# Substitutions in an antibody Fv against SdhE

The target was SdhE, an FAD assembly factor from Gammaproteobacteria. The site was a largely helical surface with an adjoining loop, where aromatic and aliphatic side chains lay among charged ones.

Target sequence: MSDITQYNRLFWHSRRGMLELDLLLLPFLEEVYRDLPAEDQKRYEQLLTCEDTDMFEWFMQRSQPKDPELRRIVELIIKHAGPV

Starting Fv: VH: QVQLVQSGAEVKKPGASVKVSCKASGYTFPIELYNWVRQAPGQGLEWMGWINLGGTFKDYAQKVQGRVTMTADTSTSTAYMDLRSLRSDDTAVYYCARRGAGRYYPGMDVWGQGTTVTVSS VL: DIVMTQTPLSLSVTPGQPASISCKSSQSLDDSPGGSQLYWYLQKPGQPPQLLIYEVSKRYSGVPDRFSGSGSGTDFTLKISRVEAEDVGIYYCMQELEGLTTFGQGTKVEIK

Folding the sequences together gives this model.
Amino acid sequence: MSDITQYNRLFWHSRRGMLELDLLLLPFLEEVYRDLPAEDQKRYEQLLTCEDTDMFEWFMQRSQPKDPELRRIVELIIKHAGPV
Amino acid sequence: QVQLVQSGAEVKKPGASVKVSCKASGYTFPIELYNWVRQAPGQGLEWMGWINLGGTFKDYAQKVQGRVTMTADTSTSTAYMDLRSLRSDDTAVYYCARRGAGRYYPGMDVWGQGTTVTVSS
Amino acid sequence: DIVMTQTPLSLSVTPGQPASISCKSSQSLDDSPGGSQLYWYLQKPGQPPQLLIYEVSKRYSGVPDRFSGSGSGTDFTLKISRVEAEDVGIYYCMQELEGLTTFGQGTKVEIK
């Protein structure tokens, strides 16, 4: 019950101001998030507090997060999106 | 341009179920949200829930929780709303309305024509 | 559930005169990223609702500039600077905080 409610709230918060982010975050949330270890799930939740422009630069691999926790989850999302 | 075409009117008895369809034409994304909104005769709009076109993400209004199932078929760009255990106060026009997933979309900007569901003994 | 309360519920306006509709939420909507998710819809007689205003004050494509939205927190307003015959219908405010949507009761606008 609360896990389903949390998942819907994560979906709502994973919606961003950029289509490019939605196309990376939402498939990851649908296909990978629920199978992640609890530590990586917390990293995803932390990632959602970041600015859209920062995430865009990280996912485009123009920079990387200084925080190792964020670097971990950014790597997982990039890996799920597949080769460029 | 996206257009939403809903299935035809239904007449049902109390205790039955109804399934309304909403087919999107034009370009769509699986992450787009399809809302269901109903309007009883002479009454205001009542939100029932949403589902993304991919079918995985959904949420329902508390009032209809347990009686409604929303599904979607990405291959046909069609959303469905199944309302069970019908009561006379479920008599309404049922609308589907599309919005994009992200905040860059301006809200429910495309609406279907509505489907009248009448529940009477 | 967040309750949205509109006032007035009915409004009769002389053509060319202004109209103002209030929408009050039972809790603050300021909590939304990228601004409050507060919307205004018009339902003309015999038609589905149509979007007028999103994000409190942004006009949807094709909406005349005589429509304006404002507000914050719990108090929001739709103004029509000069009401025209085509503006007749029922106006609804709507919020979608955390993806859980509620509508106001509606305000019927008529020309007298």

The prefixes H: and L: mark the binder's heavy and light chains, and target residues carry no prefix. Numbering is sequential along each chain. Each trial modified the parent, meaning the best design so far. All structures and binding effects were computed, and none was tested experimentally.

## Trial 1: H:Phe57→Asp

H:Phe57→Asp was predicted to be strongly destabilizing for binding. In CDR-H2, the phenyl ring had rested against Tyr7, Phe11, Leu29 and Glu30. The variant could not be placed reliably, but a short carboxylate probably suited this largely hydrophobic patch and its glutamate poorly.

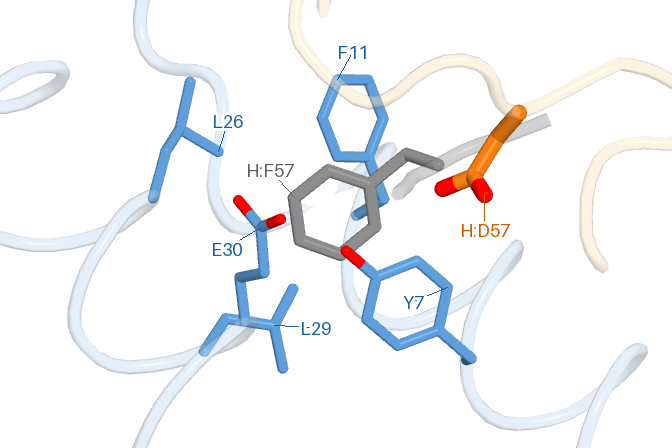
H:Phe57→Asp near Tyr7, Phe11, Leu29 and Glu30, with the old side chain gray, the new one orange and target residues blue. Dashes in these pictures mark polar contacts in a single prediction; the text counts only contacts that most of the models share.

## Trial 2: H:Arg103→Lys

With H:Arg103→Lys, the binder was expected to grip about as tightly as the parent, which was retained. This CDR-H3 position kept its packing and backbone hydrogen bond with Arg16. A close approach of positive charges disappeared, without evident benefit.

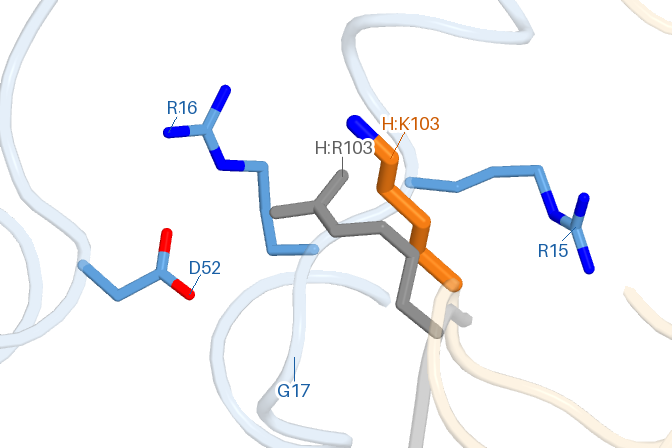
H:Arg103→Lys beside Arg15, Arg16 and Gly17.

## Trial 3: H:Ala101→Tyr

The predicted affinity of H:Ala101→Tyr came out even with the parent's. Alanine in CDR-H3 had grazed Asp22, whereas tyrosine lay against Leu19. L:Glu98 also gained a salt bridge to Arg9 and contact with Trp12. These additions brought no clear advantage, and alanine stayed.

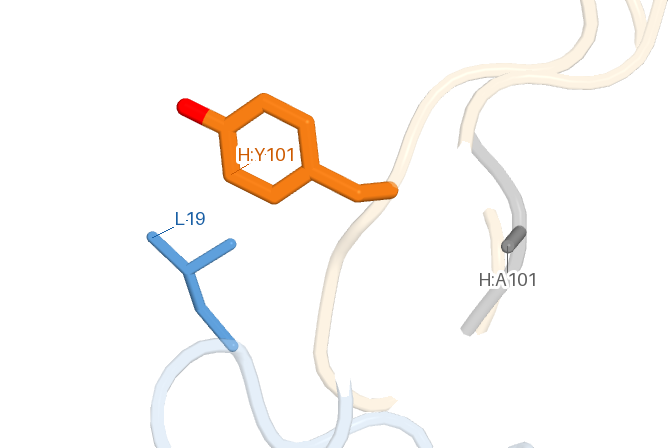
H:Ala101→Tyr near Leu19, with the old binder overlaid on the new pose.

## Trial 4: H:Tyr104→Phe/L:Gly99→Tyr

H:Tyr104→Phe/L:Gly99→Tyr was computed to destabilize binding. The CDR-H3 tyrosine had contacted Gly17, and the CDR-L3 glycine had brushed Trp12. The pair removed a hydroxyl and added a bulky ring, but without a dependable model of the complex, the cause remained unclear.

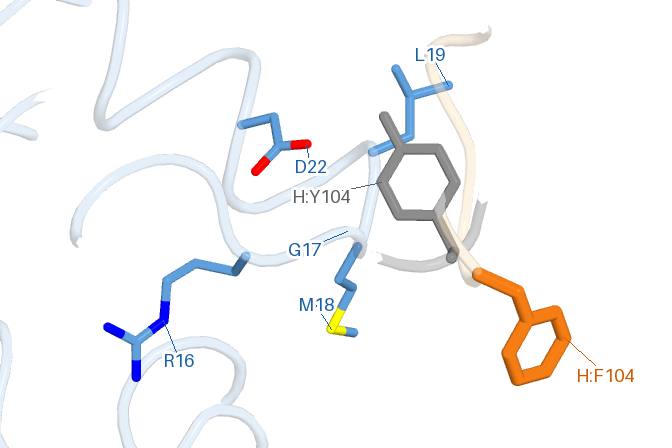
H:Tyr104→Phe near Arg16, Gly17 and Leu19.

## Trial 5: H:Arg103→Asp

After H:Arg103→Asp, the modelled grip was about the same, and the parent stood. Reversing the charge removed the like-charge pairing with Arg16, along with the packing and backbone bond there. Both H:Asp103 and H:Tyr104 formed backbone hydrogen bonds with Gly17, perhaps an even exchange.

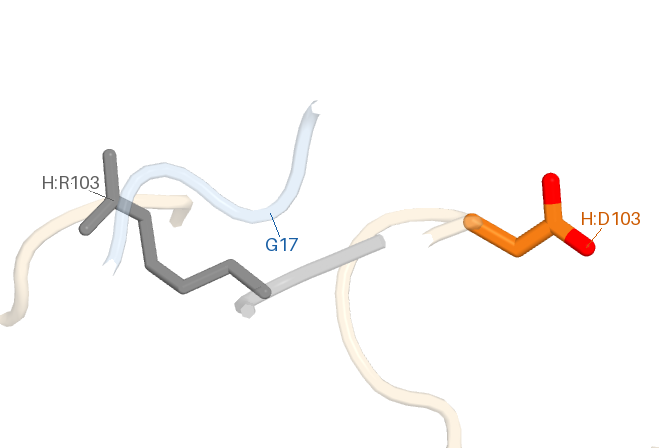
H:Arg103→Asp near Gly17, with the old binder overlaid on the new pose.

## Trial 6: H:Leu33→Val

In predicted affinity, H:Leu33→Val came out far ahead and became the parent. The shorter CDR-H1 side chain still met Phe11 and Trp12. New packing joined H:Trp50 to Asn8, H:Asn52 to Phe11 and H:Arg99 to Trp12, although L:Glu96 left Trp12. Compact valine may have let its neighbours settle closer around the aromatic pair.

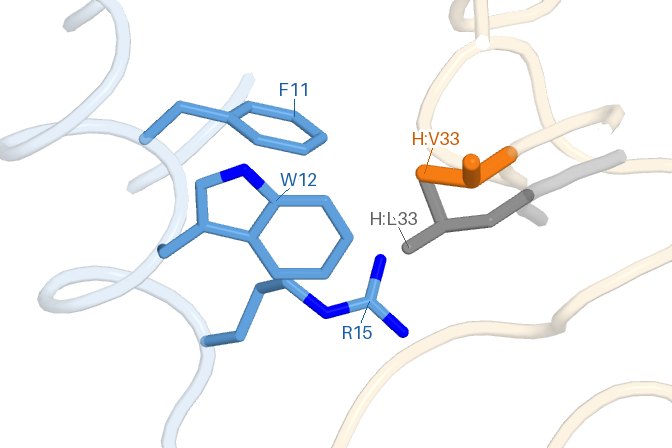
H:Leu33→Val beside Phe11, Trp12 and Arg15.

## Trial 7: L:Glu98→Asp

The computed verdict on L:Glu98→Asp was a large destabilization. In CDR-L3, aspartate preserved the Arg9 salt bridge and His13 hydrogen bond but lost glutamate's packing and backbone hydrogen bond with Trp12. L:Glu96 returned to Trp12, while heavy-chain packing on Tyr7 and Arg16 diminished. Reach apparently mattered even with charge conserved.

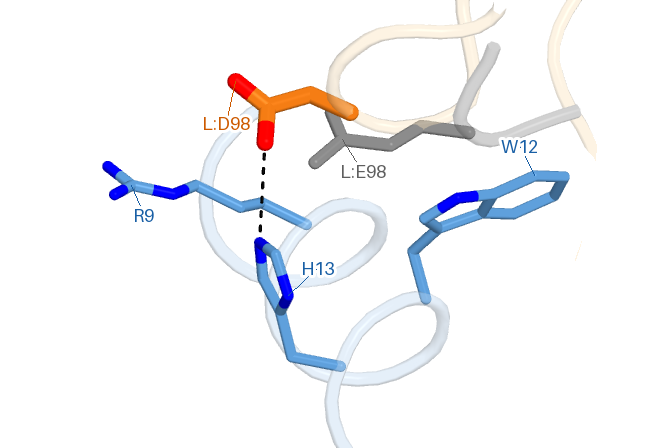
L:Glu98→Asp beside Arg9, Trp12 and His13.

## Trial 8: H:Gly55→Lys

With H:Gly55→Lys, the binder was predicted to hold more loosely than the parent. Glycine had skimmed Glu30, and lysine found no lasting partner despite its complementary charge. The CDR-H2 loop may have needed glycine's backbone freedom.

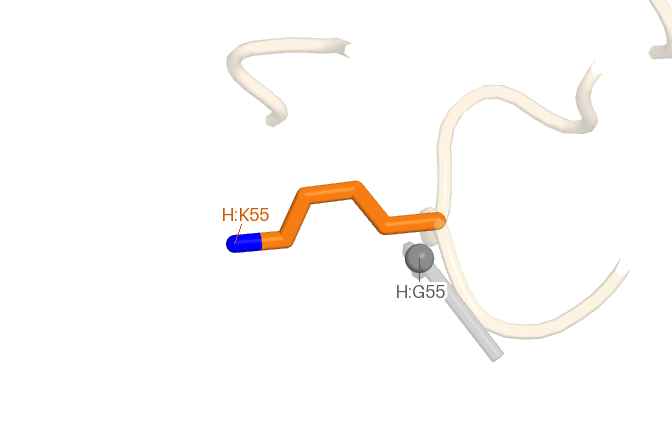
H:Gly55→Lys, with no target residue near enough to draw.

## Trial 9: H:Gly100→Asn/H:Tyr105→Phe

The computed affinity of H:Gly100→Asn/H:Tyr105→Phe fell far behind the parent's. In CDR-H3, asparagine kept the backbone bond to Arg15, and phenylalanine reached Gly17 where tyrosine had made no consistent contact. However, H:Val33, H:Trp50 and H:Asn52 lost their packing against Trp12, Asn8 and Phe11, respectively. That disruption plausibly caused the decline, though neither substitution could be singled out.

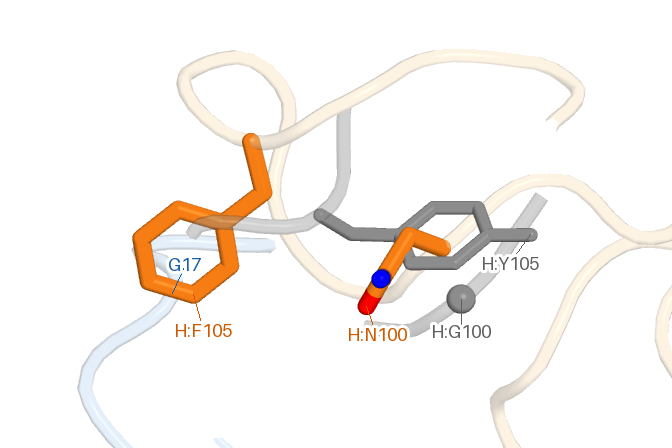
H:Gly100→Asn/H:Tyr105→Phe and Gly17, with the old binder overlaid on the new pose.

## Trial 10: H:Ala101→Ile/L:Pro33→Asn

H:Ala101→Ile/L:Pro33→Asn was modelled as destabilizing for binding. Isoleucine added Leu19 to alanine's Asp22 contact, while the CDR-L1 asparagine gave up proline's faint touch on His13. Although L:Glu96 gained Trp12, H:Val33 lost it, L:Glu98 lost its backbone bond there, and H:Asn52 left Phe11. These losses seemed to outweigh the gains.

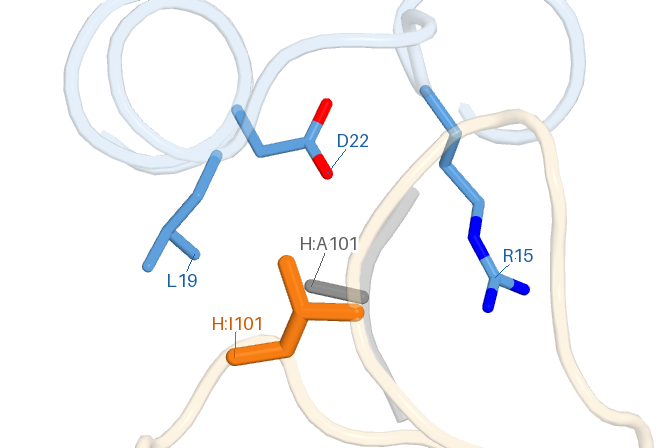
H:Ala101→Ile near Arg15, Leu19 and Asp22.

## Trial 11: H:Thr56→Gln

Once H:Thr56→Gln was made, the expected grip was far looser. Both residues hydrogen-bonded to Glu30 from CDR-H2, but only threonine also leaned on Tyr7. Other packing against Asn8, Arg16 and Leu23 was lost too, suggesting that the short, branched side chain seated the binder better.

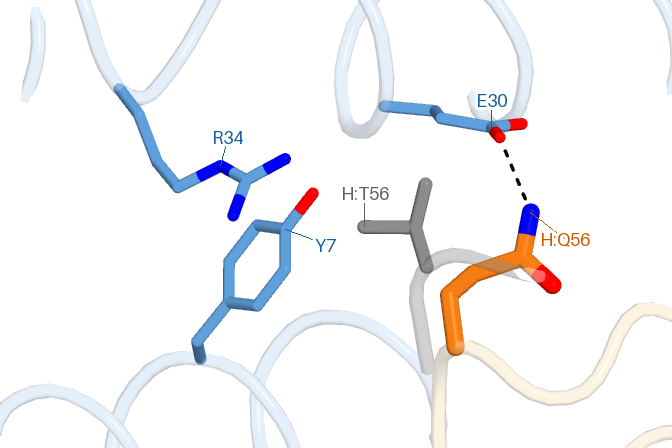
H:Thr56→Gln near Tyr7, Glu30 and Arg34.

## Trial 12: H:Gly54→Leu

The predicted affinity of H:Gly54→Leu trailed the parent's by a wide margin. Glycine had made only glancing contact with Glu30, and the variant gave no trustworthy binding geometry. Leucine may have crowded or distorted CDR-H2.

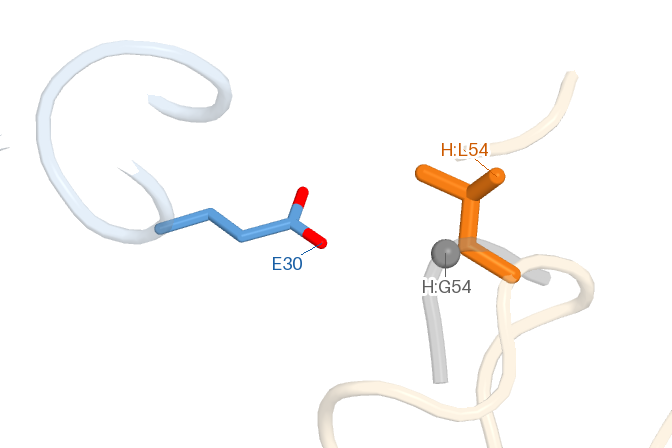
H:Gly54→Leu near Glu30.

## Trial 13: H:Val33→Ile/H:Asn52→Lys

H:Val33→Ile/H:Asn52→Lys was predicted to destabilize binding. Isoleucine kept Phe11 and Trp12 and added Arg15. In CDR-H2, lysine stayed against Phe11 and replaced asparagine's hydrogen bond to Glu30 with a salt bridge. Yet H:Phe29 lost Leu23 and H:Thr56 lost Tyr7, so the combined bulk may have shifted the fit.

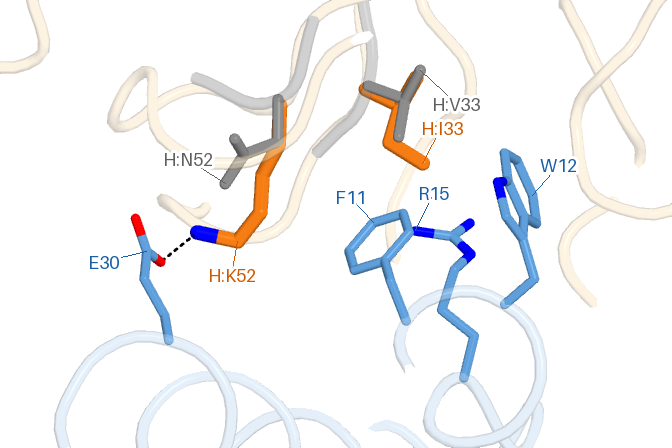
H:Val33→Ile/H:Asn52→Lys beside Phe11, Trp12, Arg15 and Glu30.

## Trial 14: H:Arg103→Gln

With H:Arg103→Gln, the binder was computed to hold about as firmly as the parent, so arginine remained. Packing moved from Arg16 to Gly17. Positive, negative and neutral replacements had all fared similarly, implying that charge mattered little here.

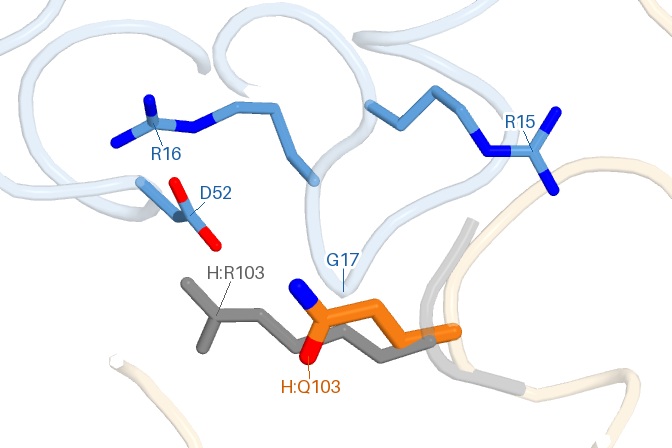
H:Arg103→Gln beside Arg15, Arg16 and Gly17.

## Trial 15: H:Arg99→Trp

The modelled affinity of H:Arg99→Trp came out behind the parent's. This CDR-H3 position still met Trp12 and traded a like-charge approach to Arg15 for a backbone hydrogen bond. The broad indole may have displaced other residues, since H:Thr56, H:Tyr104 and L:Glu98 stopped packing against Tyr7, Gly17 and Trp12, respectively.

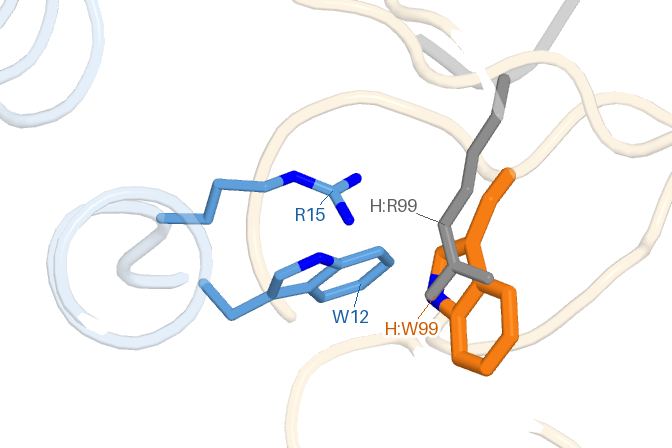
H:Arg99→Trp beside Trp12 and Arg15.

## Trial 16: H:Phe29→Leu/H:Tyr104→Ala

H:Phe29→Leu/H:Tyr104→Ala was predicted to stabilize binding and was carried forward. In CDR-H1, leucine kept Leu23 but relinquished Leu19. Alanine gave up tyrosine's Gly17 contact, and H:Arg103 no longer rested on Arg16. These losses did not explain the improvement, and neither substitution was tried alone.

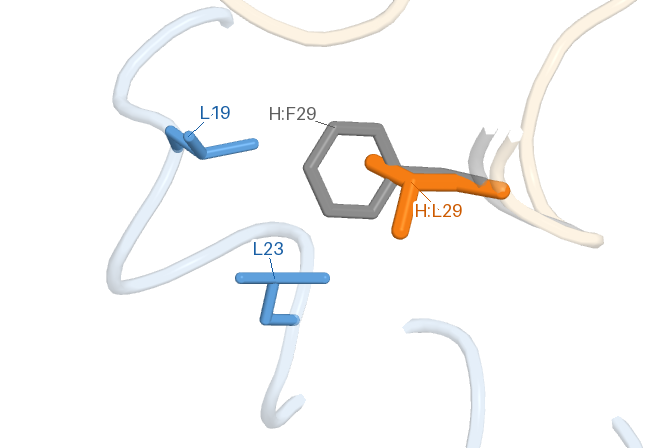
H:Phe29→Leu near Leu19 and Leu23.

## Trial 17: H:Val33→Thr/H:Asp59→Arg

After H:Val33→Thr/H:Asp59→Arg, the predicted grip was much weaker than the parent's. Threonine, a polar counterpart of valine, retained Phe11 but lost Trp12. The CDR-H2 arginine lay against Asn8, which aspartate had scarcely reached. L:Glu96 engaged Trp12, but H:Arg99 left it, H:Trp50 left Asn8, and H:Ile31 lost its bond to Arg15. Either substitution could have driven this rearrangement.

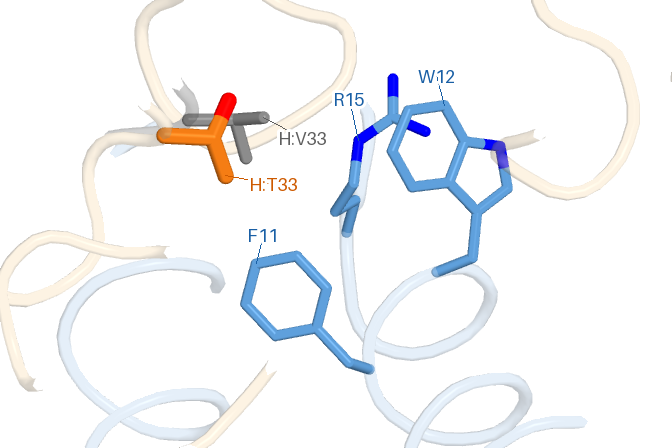
H:Val33→Thr beside Phe11, Trp12 and Arg15.

## Trial 18: H:Ile31→Leu

In computed affinity, H:Ile31→Leu fell behind the parent. Both CDR-H1 isomers contacted Asp22 and Leu26 and made a backbone hydrogen bond to Arg15. However, H:Leu29 lost Leu23 and H:Asn52 lost its Glu30 hydrogen bond, suggesting that the branching position influenced how nearby residues sat.

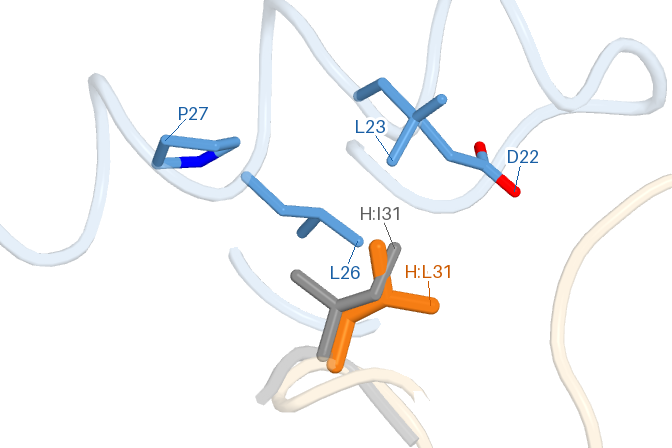
H:Ile31→Leu near Asp22, Leu23, Leu26 and Pro27.

## The resulting design

The best design carried H:Phe29→Leu/H:Leu33→Val/H:Tyr104→Ala and was predicted to bind far better than the starting Fv. Its interface was modelled with moderate confidence.

Final Fv: VH: QVQLVQSGAEVKKPGASVKVSCKASGYTLPIEVYNWVRQAPGQGLEWMGWINLGGTFKDYAQKVQGRVTMTADTSTSTAYMDLRSLRSDDTAVYYCARRGAGRAYPGMDVWGQGTTVTVSS VL: DIVMTQTPLSLSVTPGQPASISCKSSQSLDDSPGGSQLYWYLQKPGQPPQLLIYEVSKRYSGVPDRFSGSGSGTDFTLKISRVEAEDVGIYYCMQELEGLTTFGQGTKVEIK

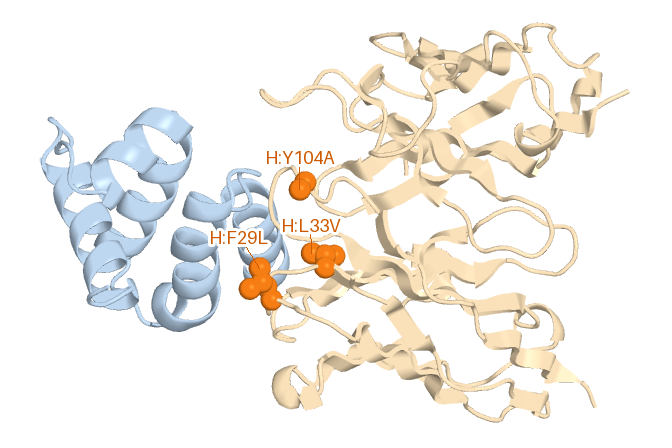
The whole final complex, with the target pale blue, the binder pale orange and the substituted side chains as orange spheres.

## What SdhE wanted from a binder

The predictions favored close hydrophobic packing around Phe11 and Trp12, supplied by compact H:Val33 alongside H:Trp50, with aromatic H:Phe57 extending to Tyr7 and Leu29. Aliphatic H:Leu29 and H:Ile31 covered Leu23 and Leu26. Short, polar H:Asn52 and H:Thr56 bonded to Glu30, while L:Glu98 had the charge and length to span Arg9, Trp12 and His13. H:Arg99 also met Trp12, and backbone hydrogen bonds held Arg15 and Gly17.

H:Arg103 tolerated varied charges, but the predictions disfavored bulky replacements for H:Gly54 and H:Gly55, an acid in place of H:Phe57, and shortening L:Glu98. They also argued against adding a local contact at the expense of the packing around Tyr7, Phe11 and Trp12.